The target is a thioesterase from Actinomycetes.

Target sequence: MTSLPLFRETVRPEWIDYNGHLSEAFYVLVFGHATDAMMDAAGMDASYRADSGCSLYTVESHIRHLRDVPEGAHLGVRTRIIGAGGKKAHFTHEMYVLDAADAAPDGDDTVVATSELLALHVDRKAGRAVPFPEGVRNLLAPLVEPAPAWAGRSIARVV

Starting minibinder: DKNRIVESRQLSAAPEPDGASALIEVTYRSGRKERATVRLDLQKRILNPPKLPEFYAMAKAFIKF

A model of the two together, with the target as the first chain:
Amino acid sequence: MTSLPLFRETVRPEWIDYNGHLSEAFYVLVFGHATDAMMDAAGMDASYRADSGCSLYTVESHIRHLRDVPEGAHLGVRTRIIGAGGKKAHFTHEMYVLDAADAAPDGDDTVVATSELLALHVDRKAGRAVPFPEGVRNLLAPLVEPAPAWAGRSIARVV
Amino acid sequence: DKNRIVESRQLSAAPEPDGASALIEVTYRSGRKERATVRLDLQKRILNPPKLPEFYAMAKAFIKF
């Protein structure tokens, strides 16, 4: 089992609401950036999308906004792929506030937000889901790991 | 604050010939829910802009081109 690298991003001043906290929309943006990093690791980067005309389309997702994030926070997002079928990927994100931009989260860090997603591999020209090519499947398979305890309640598991 | 968003969901999505669409739902701390269908095209990234920036950000994050 191979783990995806931690995605890191520092909160920008323009993401802060009038209360001094990260606006809810920007939790979602940061999760989107973490999904991009996952896709890069699985061989579905910008060149793949341009050359094949295929990408991931999320068909179900559930984001929980658990704690406020202060201005200037250093964020870490741990991504876990918890299921991969022929044309589906089921994955999660956990967001943390890190002690420093280059710090790693430890077991005591508080999760400030979660995301659970079910995505289809879609050919945009055909307008339908298509199987992952073998090269992508081979990169996805070793990345699949057990679901965290909080996942799997709102989105059906991929069988 | 009762108007804080505590949950955000994408309930469905579909590819379109020139983009994609998604049904987005948010849940406020009060328990109130609000839904919108957000449509994106390949170039402009949105056809029917939602009232809330959260819906736009969610659609952009969930639908990858």
């Amino acid at each position: 089992m191979t783990s995806l690298p931690l995605f890191r991003e520092t909160v920008r001043p323009e993401w802060i609401d009038y209360n001094g906290h990260l606006s809810e929309a920007f939790y979602v943006l940061v999760f989107g950036h973490a999904t991009d990093a996952m896709m890069d690791a699985a061989g579905m980067d910008a060149s793949y999308r341009a050359d094949s005309g295929c990408s991931l389309y999320t068909v179900e997702s559930h984001i929980r906004h658990l704690r406020d994030v202060p201005e200037g926070a250093h964020l870490g997002v741990r991504t876990r792929i918890i299921g991969a079928g022929g044309k589906k990927a089921h994955f999660t994100h956990e967001m943390y506030v890190l002690d420093a931009a280059d710090a790693a989260p430890d077991g005591d860090d508080t999760v400030v937000a979660t995301s659970e997603l079910l995505a289809l591999h879609v050919d945009r020209k055909a307008g339908r889901a298509v199987p992952f090519p073998e090269g992508v499947r081979n990169l996805l398979a070793p990345l699949v790991e057990p679901a965290p305890a909080w996942a799997g309640r709102s989105i059906a598991r991929v069988v | 604050d009762k108007n804080r968003i505590v949950e955000s969901r994408q309930l469905s999505a579909a590819p379109e010939p020139d983009g994609a669409s998604a049904l987005i739902e948010v849940t406020y701390r009060s328990g109130r829910k609000e839904r919108a269908t957000v449509r994106l095209d390949l170039q402009k990234r949105i056809l029917n802009p939602p009232k809330l920036p959260e819906f736009y950000a969610m659609a952009k994050a969930f639908i990858k081109f």

Every structure and outcome here is computed, with each verdict resting on a predicted interface rather than an experiment.

Problem: What does Q10N+F62Y do to the starting binder?

Solution: The pair is predicted to be neutral, so the starting design remains the current lead. On the binder's first strand, N10 keeps the hydrogen bonds to target T58 and S61 but no longer packs against T58. In the binder's helix, Y62 trades contact with target V28 for T58 and adds a hydrogen bond to S61. Gains and losses may cancel.

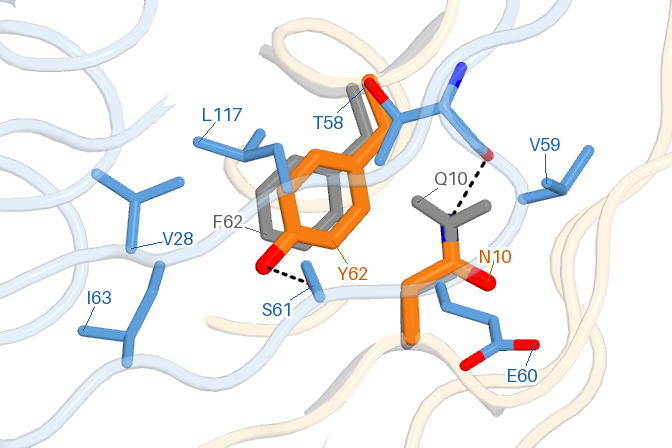
Q10N+F62Y near target V28, T58, S61 and I63, with old side chains in gray, new ones in orange and target residues in blue. Each close-up shows one of several predicted models, with close polar atoms joined by dashes; the text goes by what most predictions agree on, which may be fewer bonds.

Problem: How does Q10L fare?

Solution: It is predicted to be harmless, though no improvement. Leucine lies against target T58, V59 and S61 and preserves the backbone pairing with S61, but cannot make glutamine's hydrogen bond to the T58 backbone. That bond appears dispensable.

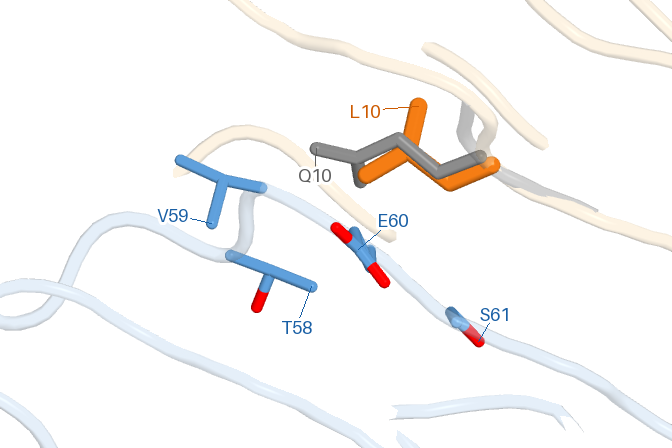
Q10L beside target T58, V59, E60 and S61.

Problem: What follows from reversing a charge in the helix with E54R?

Solution: The predicted effect is neutral. Binder E54 touches target A25 and the like-charged E24. Arginine turns that repulsion into a salt bridge but gives up the packing, and binder F62 loses its backbone pairing with target T58 and its contact with L117. Matching the charge is apparently not enough.

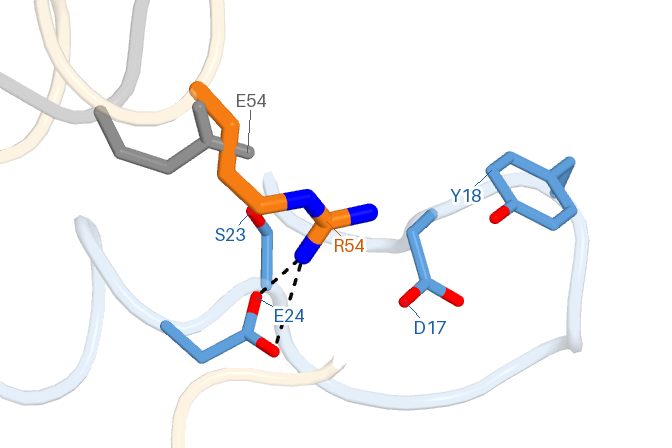
E54R near target D17, Y18, S23 and E24, with the old binder laid onto the new pose.

Problem: How does E7Y+A13I, on the first strand, compare with the current lead?

Solution: This variant is inferior by the score. Binder Y7 retains glutamate's hydrogen bond to target H62 and extends its packing to I63 and R64. Binder I13 rests on target Y57 and V59, where alanine only grazes T58 and V59. The added contacts do not explain the decline, and neither change can be singled out.

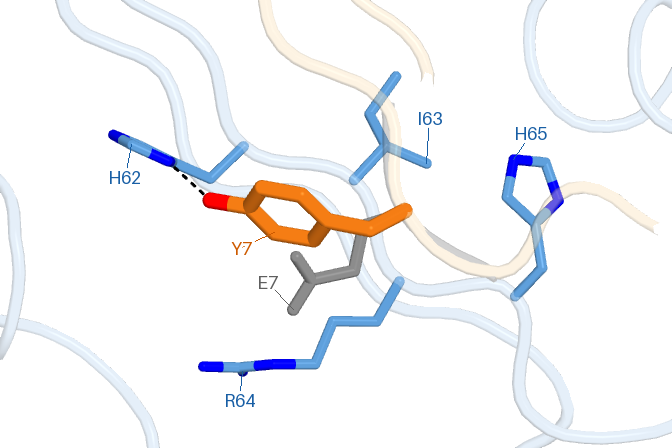
E7Y beside target H62, I63, R64 and H65.

Problem: What about I63R, in the binder's tail?

Solution: It is predicted to be harmful. Binder I63 sits against target Y57, whereas arginine finds no lasting partner. The binder shifts, and its P15 also loses contact with Y57. This aromatic ring seems to prefer a nonpolar neighbor to a flexible, charged one.

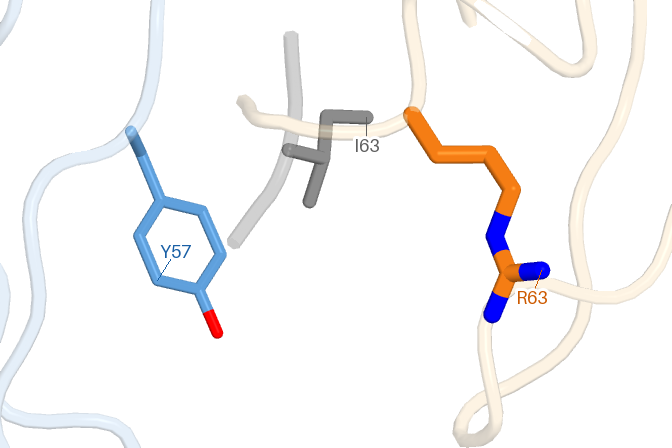
I63R and target Y57.

Problem: What is the effect of R9K+E54N?

Solution: The pair is predicted to be strongly deleterious. In the current lead, R9 lies against target H62, and E54 against target E24 and A25. The variant cannot be placed reliably on the target, so there are no new contacts to interpret and either change could be responsible.

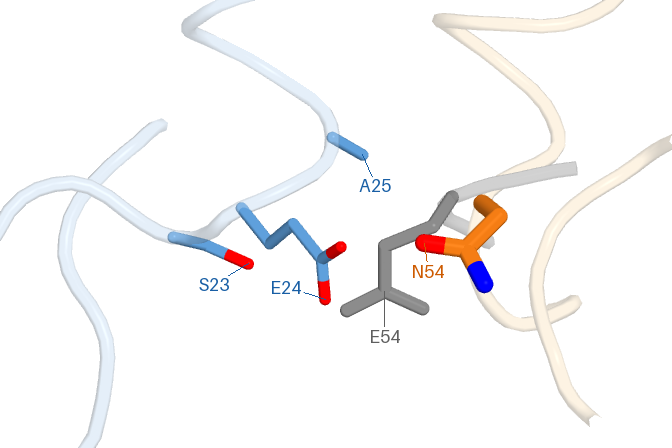
E54N with target S23, E24 and A25.

Problem: Does adding a methyl group to the first strand with S8T matter?

Solution: The change is predicted to be harmless, and the current lead stands. Like serine, threonine pairs its backbone with target I63 and hydrogen bonds to target H65. Either small hydroxyl side chain seems to fit.

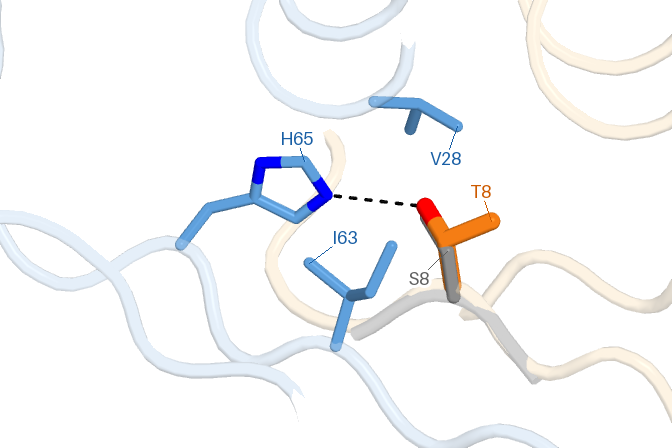
S8T near target V28, I63 and H65.

Problem: What happens with F65I, at the binder's C-terminus?

Solution: The two designs are about level by the score. The hydrogen bond to target R49 comes from the binder's backbone, so it needs no aromatic ring. Isoleucine adds contact with target R124, while some contacts disappear elsewhere, including that of binder A61 with target V28.

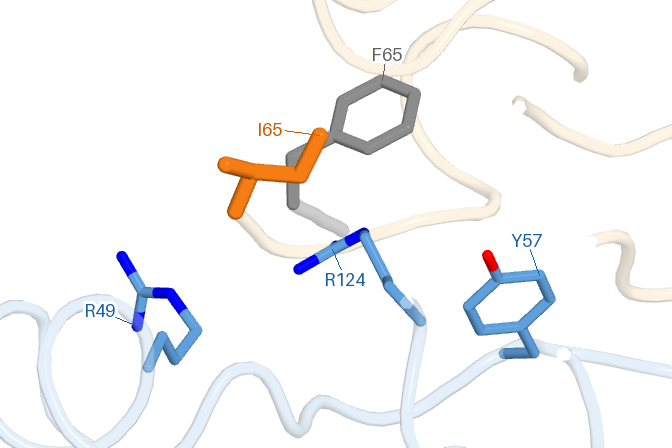
F65I among target R49, Y57 and R124.

Problem: How does the first strand respond to exchanging charges with E7K+R9E?

Solution: The exchange is predicted to be very harmful. Binder E7 and R9 both lie against target H62, with E7 also hydrogen bonding to it, and the variant has no dependable placement. The strand still carries one acidic and one basic residue at these positions, which suggests that their identity or order matters beyond net charge.

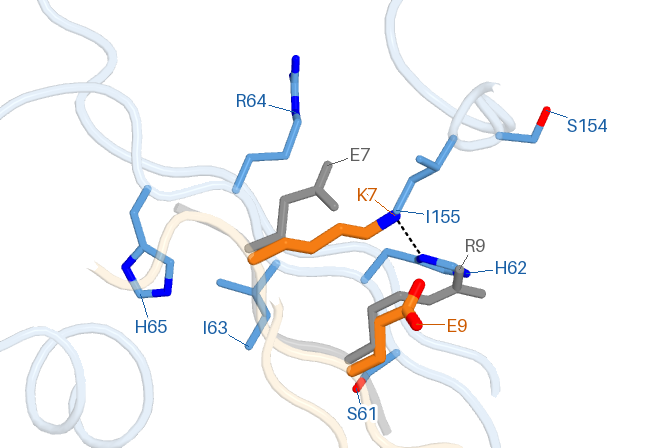
E7K+R9E near target H62, R64 and S154.

Problem: What does A57W do in the helix?

Solution: It is far inferior by the score. Binder A57 touches target A25, and with tryptophan the arrangement of the complex becomes uncertain. The large, rigid ring may not fit against the target helix.

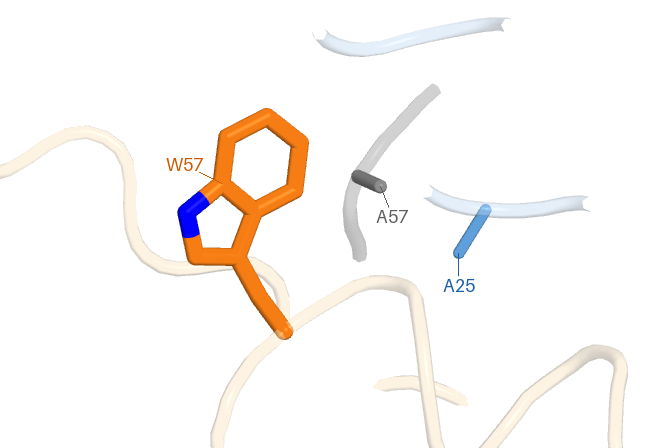
A57W beside target A25, with the variant laid onto the earlier design's pose.

Problem: What does A57L do at the same position?

Solution: It is predicted to be beneficial and joins the current lead. Leucine keeps the contact with target A25 and also reaches F26. Elsewhere, binder M58 meets target I63, and binder S12 pairs its backbone with target V59. Taken with the tryptophan result, this suggests room for a medium-sized nonpolar side chain.

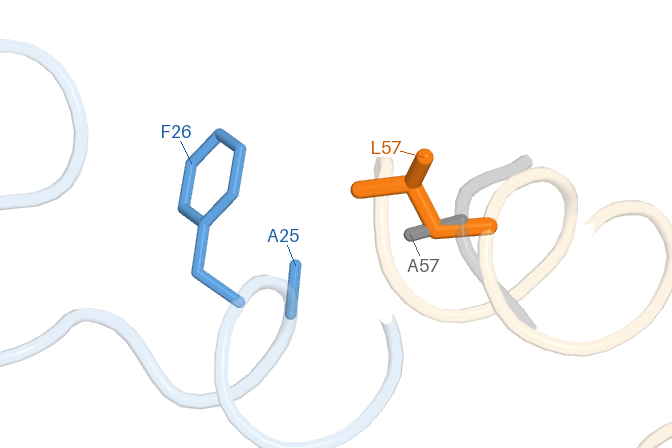
A57L beside target A25 and F26.

Problem: With L57 in place, how does E54Y fare?

Solution: The variant is superior by the score, so Y54 is carried forward. Tyrosine keeps the packing against target E24 and A25 without the like charge, extends to V28 and H65, and hydrogen bonds to H65. Since arginine also removes the repulsion yet brings no gain, the broader contact is the likelier cause, although the arginine variant lacks L57.

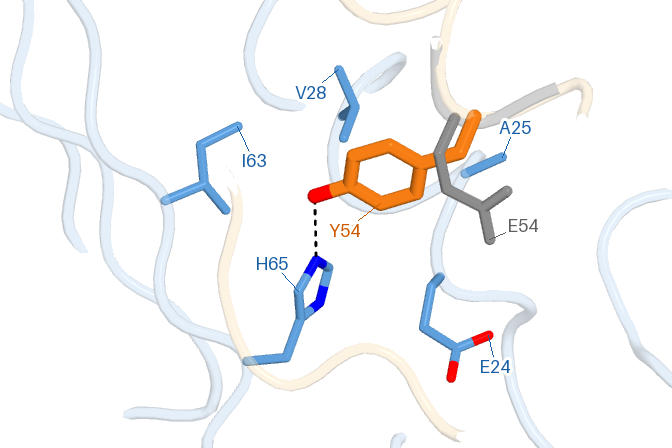
E54Y among target E24, A25, V28 and H65.

Problem: What comes of lengthening a strand side chain with S8Q?

Solution: The change is predicted to be strongly deleterious. In the current lead, S8 only pairs its backbone with target I63. Glutamine adds packing there and a hydrogen bond to target H65, but binder Y54 loses its hold on H65, and binder M58 loses target I63. The longer side chain probably competes with the binder's own helix for this patch.

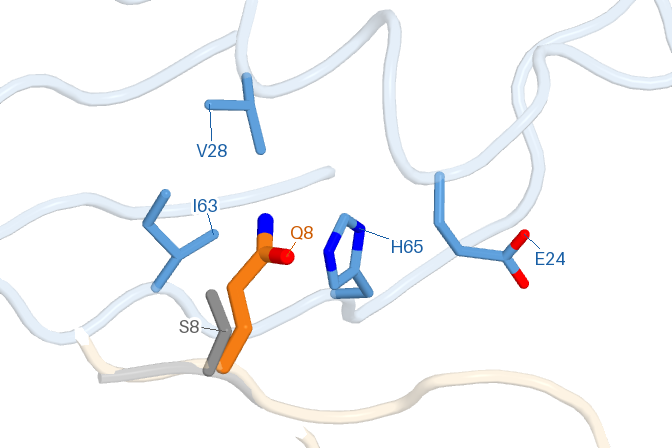
S8Q near target E24, V28, I63 and H65.

Problem: How does V6I, early in the first strand, compare?

Solution: It is predicted to be neutral, and valine stays. Both residues engage target H65 through a backbone hydrogen bond, which an extra side-chain carbon would be expected to leave alone.

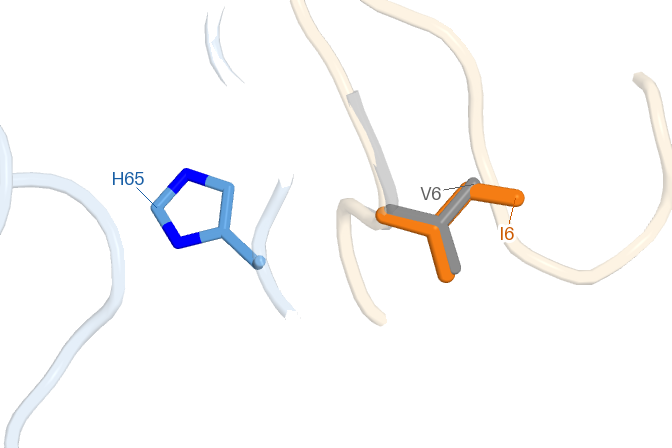
V6I beside target H65.

Problem: What is the effect of I24L+K44G, in the binder's second strand and a loop?

Solution: The pair is predicted to be helpful, and both changes enter the current lead. Neither position touches the target consistently, before or after. Elsewhere, binder L57 gains target V28 and L29, and binder A13 gains target V59, while binder I5, S12 and M58 lose contacts. A subtle adjustment of the fold is possible, but the contacts do not establish the cause or which change matters.

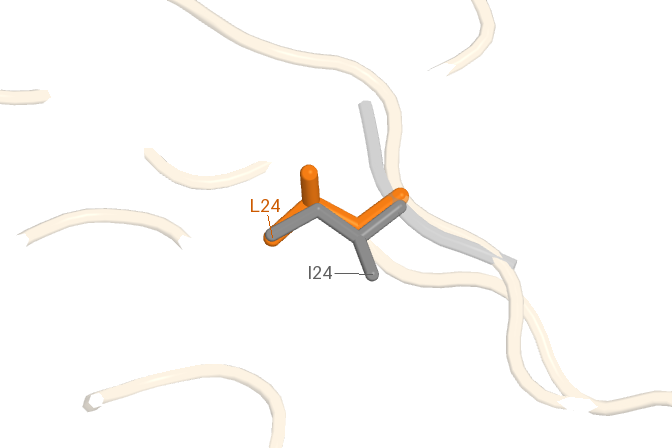
I24L, with no target residue close enough to be drawn.

Problem: What happens with S8V+Y54H?

Solution: This variant is far inferior by the score. Binder V8 keeps the backbone pairing with target I63 and adds packing against it. Binder H54 still touches target E24 and A25 and bonds to the A25 backbone, but lacks tyrosine's contacts with V28 and H65. Binder L57 also loses target L29. Histidine's shorter reach is a plausible cause, though valine may contribute.

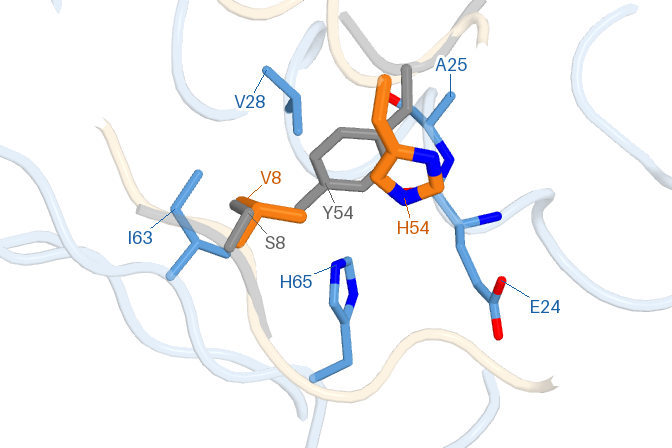
S8V+Y54H among target E24, A25, V28, I63 and H65.

The best design overall carries I24L+K44G+E54Y+A57L. It is far superior to the start by the score, and its interface is predicted with confidence.

Final sequence: DKNRIVESRQLSAAPEPDGASALLEVTYRSGRKERATVRLDLQGRILNPPKLPYFYLMAKAFIKF

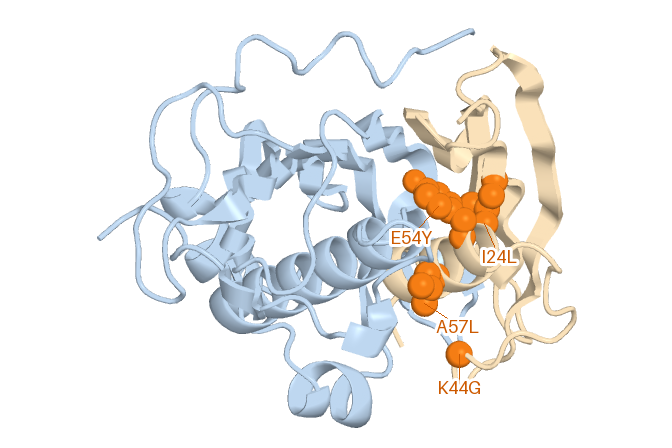
The final complex, with the target in pale blue, the binder in pale orange and the side chains of I24L+K44G+E54Y+A57L as orange spheres.

For this target, the predictions favor a binder that pairs a strand with the target's own and lays a helix alongside. Binder V6, S8 and Q10 make backbone hydrogen bonds to target H65, I63 and S61, respectively. Positions 6 and 10 tolerate some variation, while position 8 seems best kept small and polar. Binder E7 and R9, both against target H62, are worth preserving: every variant that alters them fares worse, although each carries two changes.

In the helix, the predictions favor tyrosine at binder position 54, spanning target E24, A25, V28 and H65, and a medium nonpolar residue such as leucine at 57, against target A25, F26, V28 and L29. An aromatic residue at binder position 62 covers target S61, I63 and L117. In the tail, a nonpolar residue at 63 suits target Y57, and binder K64, which no variant tests, forms a salt bridge with target D36. Binder L24 and G44 are favored as a pair despite making no steady contact.

The predictions argue against tryptophan at binder position 57, arginine at 63, exchanged charges at 7 and 9, and a long side chain at 8 that gains its contacts at the expense of Y54.